# Tuning an antibody Fv against a viral A-type inclusion protein

The target, a Cytophagales viral A-type inclusion protein (possibly just one domain): MRNAQAIAFSLLLLAGCQSGGNNAEKLEMEVMKVHDEVMPRMDELMDLKSQISTRISRLDSLAAASPSASSLDSLKQDGIATNQALAEADSLMMTWMNQYNPDTLKVLDEAGAVSYLSREKEKIGRVKEKFSSSIERAKKYLQSNP

The starting Fv: VH: EVQLVESGGGLVKPGGSLKLSCTASGFSFSSYSMSWVRQTPEKRLEWVAFIYRSGSTTYYPDTVKGRFTISRDNAENTLYLQMSSLKSEDTAIYYCARQHFFVFDYWGLGTTLTVSS VL: DIQMTQSPSSLSASLGGRVTITCKASQDVYRFLAWYQHKPGKGPRLLIHYASRLQPGIPSRFSGSGSGRDYSFSISNLEPEDVATYYCLQLYSGASFGAGTKLELK

Structure prediction before any mutation:
């Protein structure tokens, strides 16, 4: 449902609109492409987090009403761990955006800029993996624990 | 300290032209995309132009497309808005704004354009 | 174009009180919504981004919430410096601002 074209205004990365450039410029476009692919999933991630939080509150209420229901603790702990995974994904993206420093590129030569951007590509790639895995885990949890 | 200072506003007759400037300091200007946003006399805020950090790509809403041209000189830390075929509805305070991902995080103080007969 | 309907257009409240301002988008903006404070003679100041995330240096008495089309902004423990006009902005598709809410103290 997310529209990557609708976000392009804010994060302008139109590969066909930029002329060829040096290796650092091309690598920065690749970094930003990964960011643009992941960022639309943030809305889904936040919705899942809210749904799991509601489920945990419901389990707390059930446990208070039925003190002998020890199996509810396992479901609650899985929900908490799932929300921690979602929160980590959110934190990784926000930290990456706060720490990605355009001023760093300005003071580096091309080799230094390529090195910096290669590390940033690895970081945003890990953010992408964490988004995918945490969202998938959350969907499985909600399907299994309606 | 991030600072953005607009200048070049004034009184212009309909059909006229005017060029606004915005001088940036306290940050690496060439690393940020920039926009112009205007506040109408009715206190509405309207986005009017966007330019990518390199200057390679620009966007405009339909209301000003073909009449306004945004440009930048990264060596002089200066953003420009060339306006032509001005209309009374272009009367506004014009702000330059720094874009960081999906927000305008720093704005200037504005410069006033009045388009009047 | 995405239309942003902001309400109310003006507010009057007491020191130490709490106010809430809402914005409704004409379509889903997926939390790509920001809140700004604007005082005469100054440029707008970013308070909240991504619907609920406080900018560094902004007091925690400012808050935002919402998803989909419906977004809210609140100020608690009102102080004299909060007298301003407040705007929402969507940056999901183009850029569209709400009409603004003028906050005054009683």

Numbering is sequential along each chain. H: and L: mark the heavy and light chains, and target residues have no prefix.

The starting site combined the target's hydrophobic N-terminal stretch around F9 and L12, a helical patch containing H35, M39, W96 and M97, and acidic residues including E28, D43, D47, D90 and D103. All structures and effects on binding here were computed, not measured. Each trial was compared with the reference, meaning the best design up to that point.

## CDR-H3 and the helical patch

Trial 1 combined H:Y52H, H:F102R and L:R31L, and ranked lower. The variant could not be placed reliably, so only the old contacts offered clues. H:Y52 had touched L12 and hydrogen-bonded to Q18, H:F102 had rested on M39 and M97, and L:R31 had salt-bridged D43 and D47. Putting charge against methionines while removing it beside aspartates probably suited neither surface.

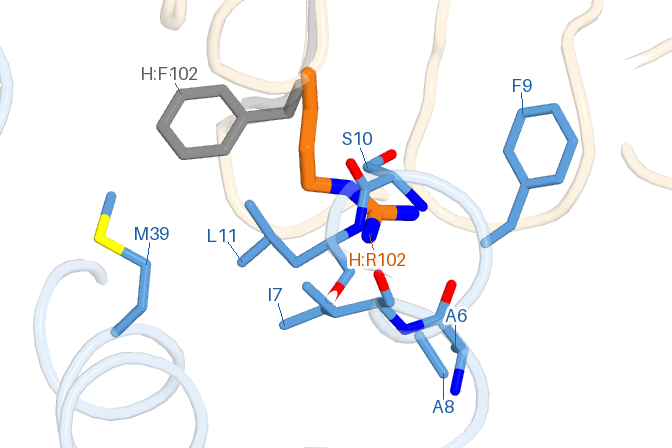
H:F102R laid onto the earlier pose near F9, L11 and M39, with the old side chain gray, the new one orange and target residues blue. Each close-up shows one of several predicted models, with close polar atoms joined by dashes; the text goes by what most predictions agree on, which may be fewer bonds.

In trial 2, H:Q99E, H:F101I and L:L91M were predicted to be deleterious, leaving the binding mode uncertain. H:F101 had lain against L11, H35, W96 and M97, which isoleucine would struggle to cover. H:Q99 and L:L91 had both hydrogen-bonded to S10, and glutamate lacks glutamine's side-chain donor.

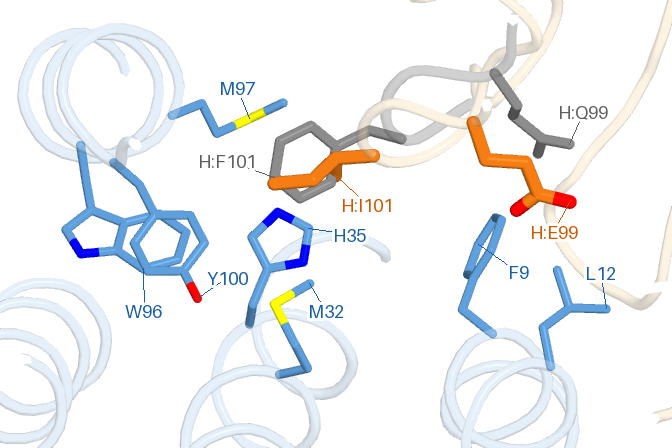
H:F101I and H:Q99E near F9, H35, W96 and M97.

With H:F102Y and L:Y30Q, trial 3 ranked higher and became the reference. H:Y102 kept M39 and M97 and also reached H35, plausibly because tyrosine adds a polar tip without sacrificing the ring. L:Q30, in CDR-L1, touched D43 as its predecessor had. The pose also shifted, taking H:Y52 off L12, so neither replacement could claim the gain alone.

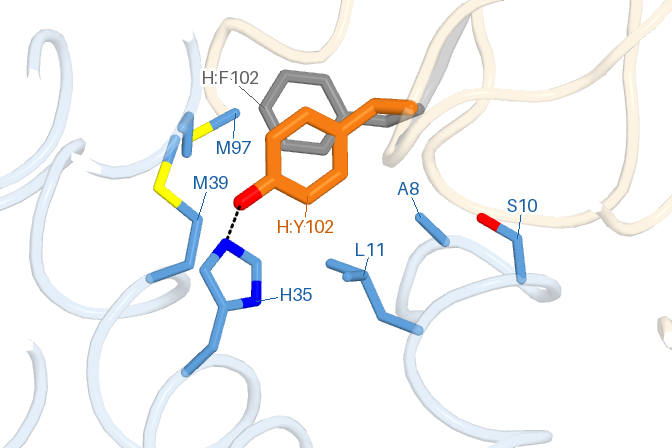
H:F102Y beside H35, M39 and M97.

Trial 4 introduced H:F101Y, H:Y102K and L:L91N, and the modelled interaction got much weaker. No dependable pose emerged. The old side chains had covered the helical patch and, for L:L91, F9. Adding a hydroxyl, a charge and an amide there probably brought in polar groups without suitable partners.

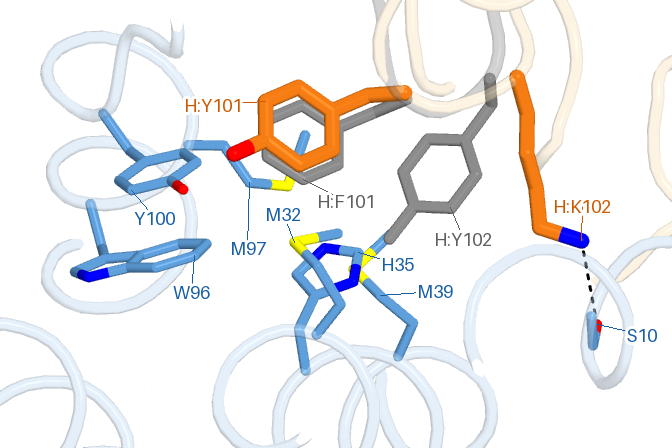
H:F101Y and H:Y102K near H35, M39, W96 and M97.

## The surrounding loops and their acidic neighbours

H:S28K, H:F50I and H:Y59W were predicted to be neutral in trial 5, and were not kept. In CDR-H1, H:K28 retained K106 and its backbone hydrogen bond to D103, but stopped packing against that aspartate. In CDR-H2, the smaller H:I50 held F9 and lost L13, while H:W59 made a new contact with F9. Gains and losses may have cancelled.

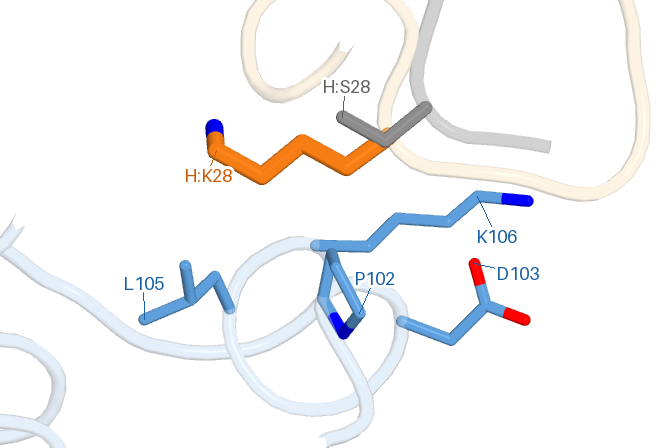
H:S28K near P102, D103 and K106.

Trial 6, with H:Y32A, H:Y102S and L:R31Y, ranked far lower and gave no trustworthy complex. Alanine and serine removed rings that had covered P102 and the helical patch, respectively. Tyrosine at L:31 might still have contacted M46, but could not reproduce arginine's salt bridges.

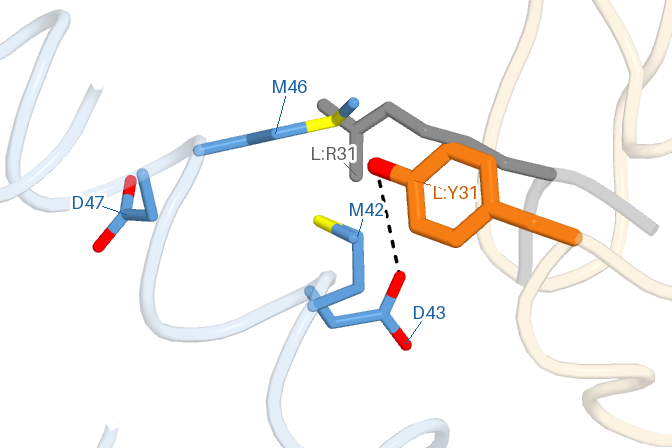
L:R31Y near D43, M46 and D47.

The pair H:Y52L and L:R31V was predicted to be severely damaging in trial 7. The pose was again unresolved. H:Y52 had been resting on C17, and L:R31 had bonded to D43's backbone as well as both aspartate side chains. Short, nonpolar valine could do neither, a likely contributor.

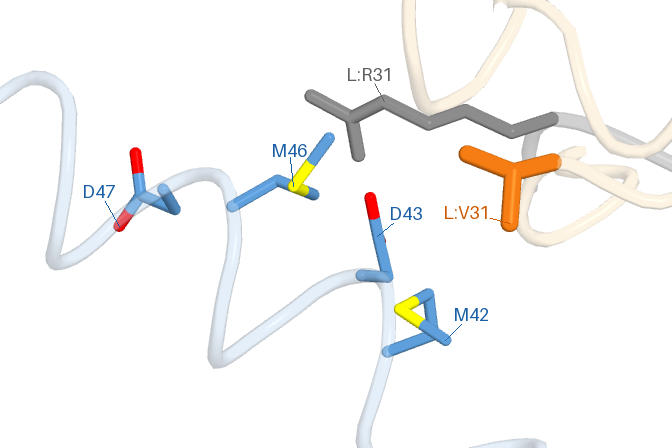
L:R31V beside M42, D43, M46 and D47.

In trial 8, H:S31T and L:Y92W made the modelled interaction weaker. H:T31 still touched P102. However, L:W92 in CDR-L3 only grazed A6, whereas tyrosine had nestled against A6 and I7 with a main-chain hydrogen bond to I7. The larger ring probably fitted poorly, and H:Y52 regaining L12 did not compensate.

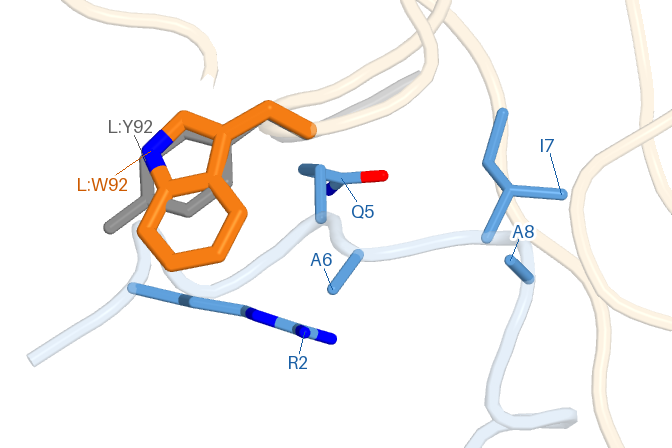
L:Y92W near Q5, A6 and I7.

Trial 9 brought together H:F101I, H:Y102F and L:L91M, and ranked much lower, without a credible pose. Phenylalanine at H:102 had been compatible with the starting complex, and methionine at L:91 remained a hydrophobic partner for F9. That made removing H:F101's ring from H35, W96 and M97 the leading suspect, though it was not isolated.

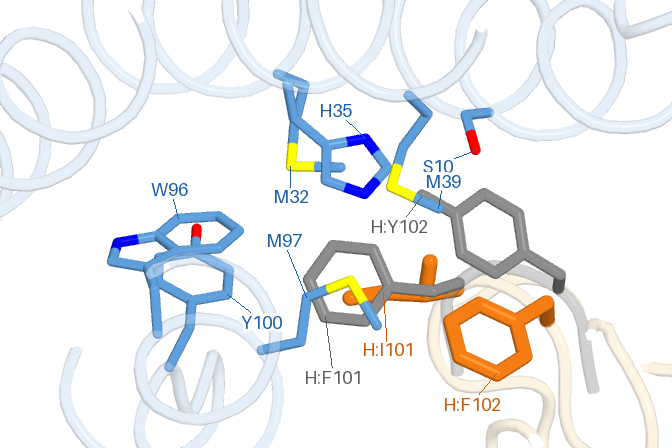
H:F101I and H:Y102F near H35, M39, W96 and M97.

For H:Y32W, H:Y52W and L:Y50E in trial 10, the predicted effect was strongly deleterious, and placement was uncertain. The tryptophans added bulk where tyrosines had met P102 and C17. In CDR-L2, L:Y50 had lain on M39 and M42 and hydrogen-bonded to D43's backbone. Glutamate probably offered less packing and an unwelcome negative charge.

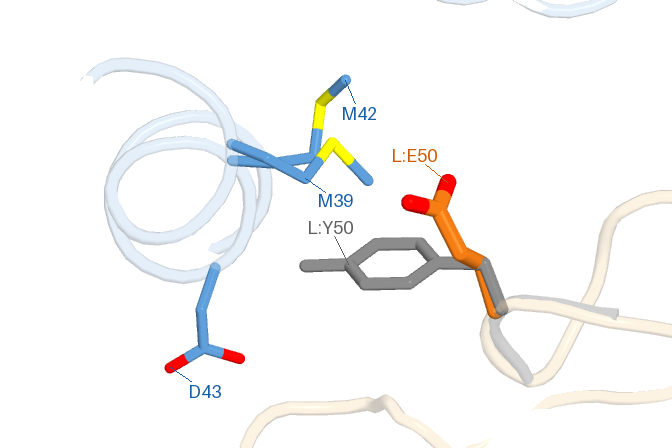
L:Y50E laid onto the earlier pose beside M39, M42 and D43.

## The N-terminal stretch and the CDR-H1 edge

Trial 11 tested H:F50M, L:Y50H, L:Y92H and L:S93T, which ranked lower. H:M50 kept F9 but lost L13. L:H50 stayed on M39 and M42 without the D43 hydrogen bond, perhaps because histidine is shorter than tyrosine. L:H92 and L:T93 merely brushed the N-terminal stretch, giving up firm contact with A6 and the hydrogen bond to I7.

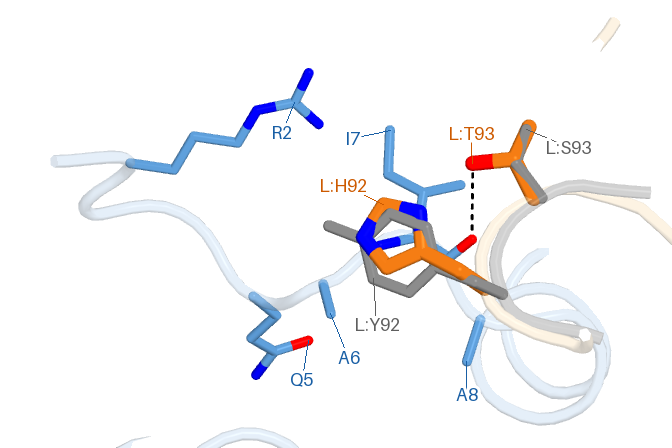
L:Y92H and L:S93T near A6, I7 and A8.

H:F27W, H:S31M, H:R53K and L:L91M were predicted to be advantageous in trial 12 and formed the next reference. H:W27 only skimmed D103 and K106. H:M31 stayed on P102, H:K53 preserved the E28 salt bridge, and L:M91 stayed on F9. Elsewhere, H:S28 gained another hydrogen bond to D103 and L:Y50 reached M94. Those indirect changes may have helped, since the replaced positions largely kept their roles.

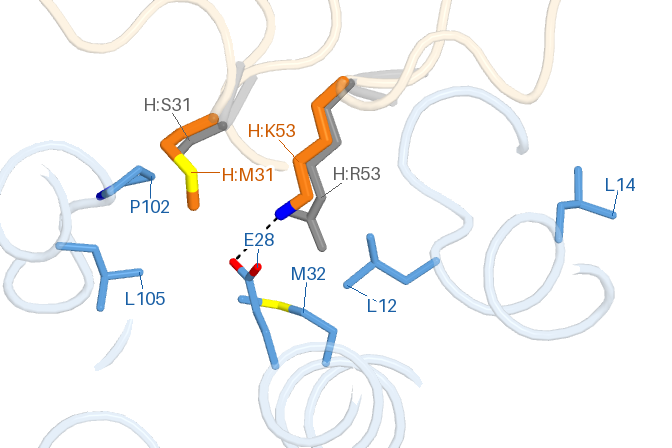
H:S31M and H:R53K near E28, M32 and P102.

With H:S33H, H:F50V and H:Y59V in trial 13, the modelled interaction got stronger, and all three were carried forward. H:H33 lay against L14 and hydrogen-bonded to its backbone, where serine had made no steady contact. H:V50 met L11 instead of F9, and H:V59 grazed S10 instead of A8.

The pose shifted too. H:Y52 gained G16 and a hydrogen bond to S10's backbone, and H:F101 gained L14 while losing M32. H:W47 and L:M91 both left F9. Trimming two rings may have made room for the target's loop to settle differently.

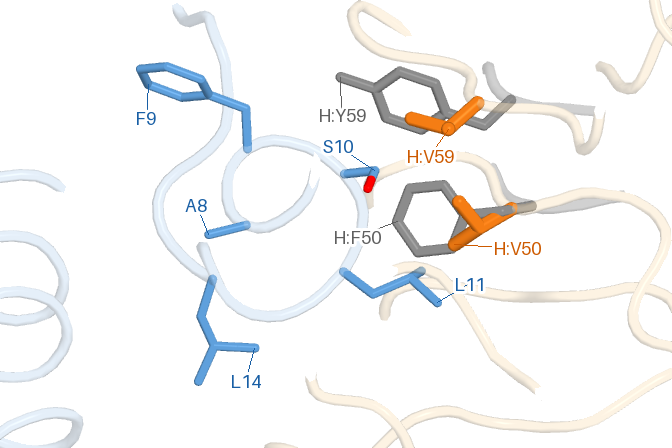
H:Y59V and H:F50V near F9, S10, L11 and L14.

Trial 14 made H:Y52F, H:Q99D, H:Y102T and L:R53K, and ranked far lower, with no reliable pose. Phenylalanine lacked the hydroxyl available to H:Y52 for bonding to the backbone of F9, S10 and L13. Aspartate was a poor substitute for H:Q99's bond to L11's backbone, and threonine removed the ring on the helical patch. Lysine could in principle have preserved L:R53's salt bridge to D90, so the heavy-chain changes seemed likelier causes.

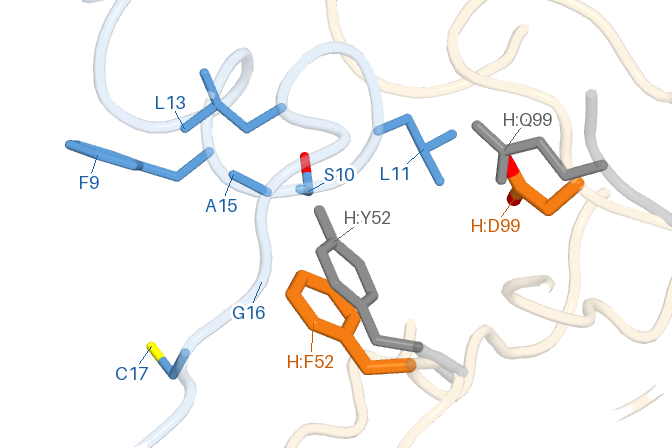
H:Y52F and H:Q99D laid onto the earlier pose near F9, S10, L11 and L13.

## Around CDR-L2 and CDR-H3

In trial 15, H:V103A, L:H49I and L:Q55R were predicted to be beneficial, giving a new reference. None of the new side chains steadily touched the target, and the framework residue L:H49 had only grazed M94. Nearby, L:Y50 and L:R53 both gained M46. A subtle repositioning of CDR-L2 was possible, but direct contacts did not explain the result.

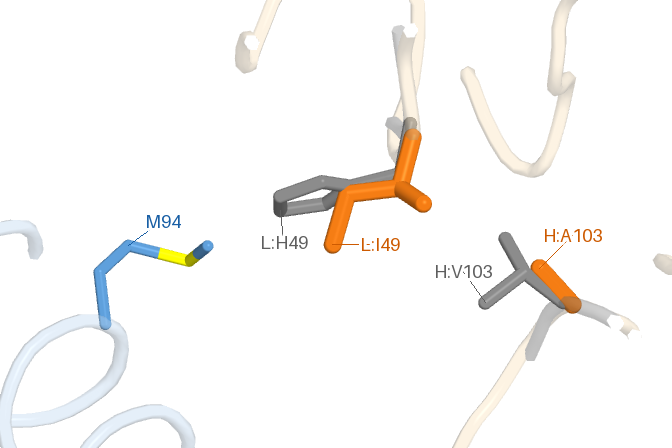
L:H49I and H:V103A with target M94.

Trial 16 combined H:S54V, H:F101M and L:Q30R, and the modelled interaction got far weaker. No convincing pose remained. H:S54 had only brushed Q18, and arginine at L:30 looked compatible with neighbouring D43. The likelier problem was exchanging H:F101's flat ring for a flexible chain against L14, H35, W96 and M97.

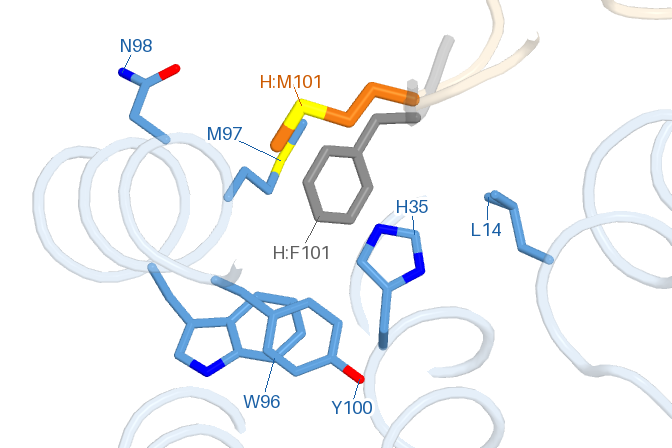
H:F101M near L14, H35, W96 and M97.

H:S54H, H:F101I, H:Y102F and L:M91E were predicted to be highly damaging in trial 17, and the complex was poorly defined. Besides enlarging the peripheral H:54, they removed H:F101's ring and the hydroxyl of H:Y102, which by then hydrogen-bonded to H35. Glutamate also put charge where L:M91 had met hydrophobic L11.

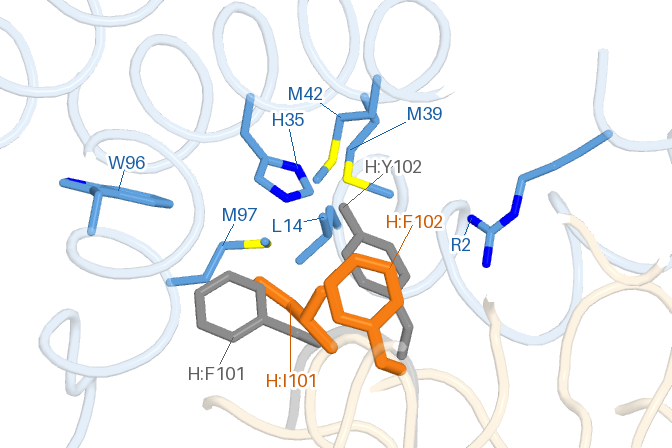
H:F101I and H:Y102F near L14, H35, M39 and W96.

## The interface as a whole

The best design was the reference from trial 15, carrying the replacements of trials 3, 12, 13 and 15. It ranked far higher than the start and had a confidently predicted interface.

Its sequence: VH: EVQLVESGGGLVKPGGSLKLSCTASGWSFSMYHMSWVRQTPEKRLEWVAVIYKSGSTTVYPDTVKGRFTISRDNAENTLYLQMSSLKSEDTAIYYCARQHFYAFDYWGLGTTLTVSS VL: DIQMTQSPSSLSASLGGRVTITCKASQDVQRFLAWYQHKPGKGPRLLIIYASRLRPGIPSRFSGSGSGRDYSFSISNLEPEDVATYYCLQMYSGASFGAGTKLELK

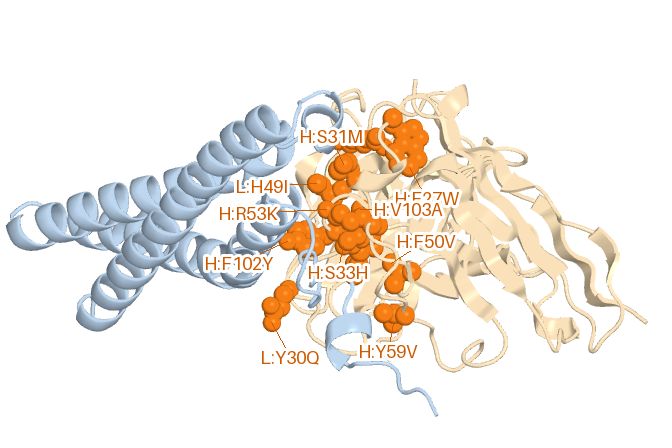
The final complex, with the target pale blue, the binder pale orange and side chains that differ from the start as orange spheres.

Because replacements always came in groups, individual preferences remained inferences. The predictions favored aromatic H:F101 and H:Y102 on the patch formed by H35, M39, W96 and M97, with the tyrosine also hydrogen-bonding to H35. They favored positive charge facing the acidic residues: L:R31 at D43 and D47, L:R53 at D90, and H:K53 at E28. L:Y50 supplied both methionine packing and a hydrogen bond to D43's backbone.

Along the N-terminal loop, the favored combination was backbone hydrogen bonding from H:H33, H:Y52 and H:Q99, small hydrophobic residues at H:50 and H:59, and L:M91 and L:Y92 against L11 and L12.

Every variant that replaced H:F101, H:Y52 or L:R31 ranked lower. The predictions also argued against small or charged residues at H:102, and against acidic ones at H:99, L:50 or L:91.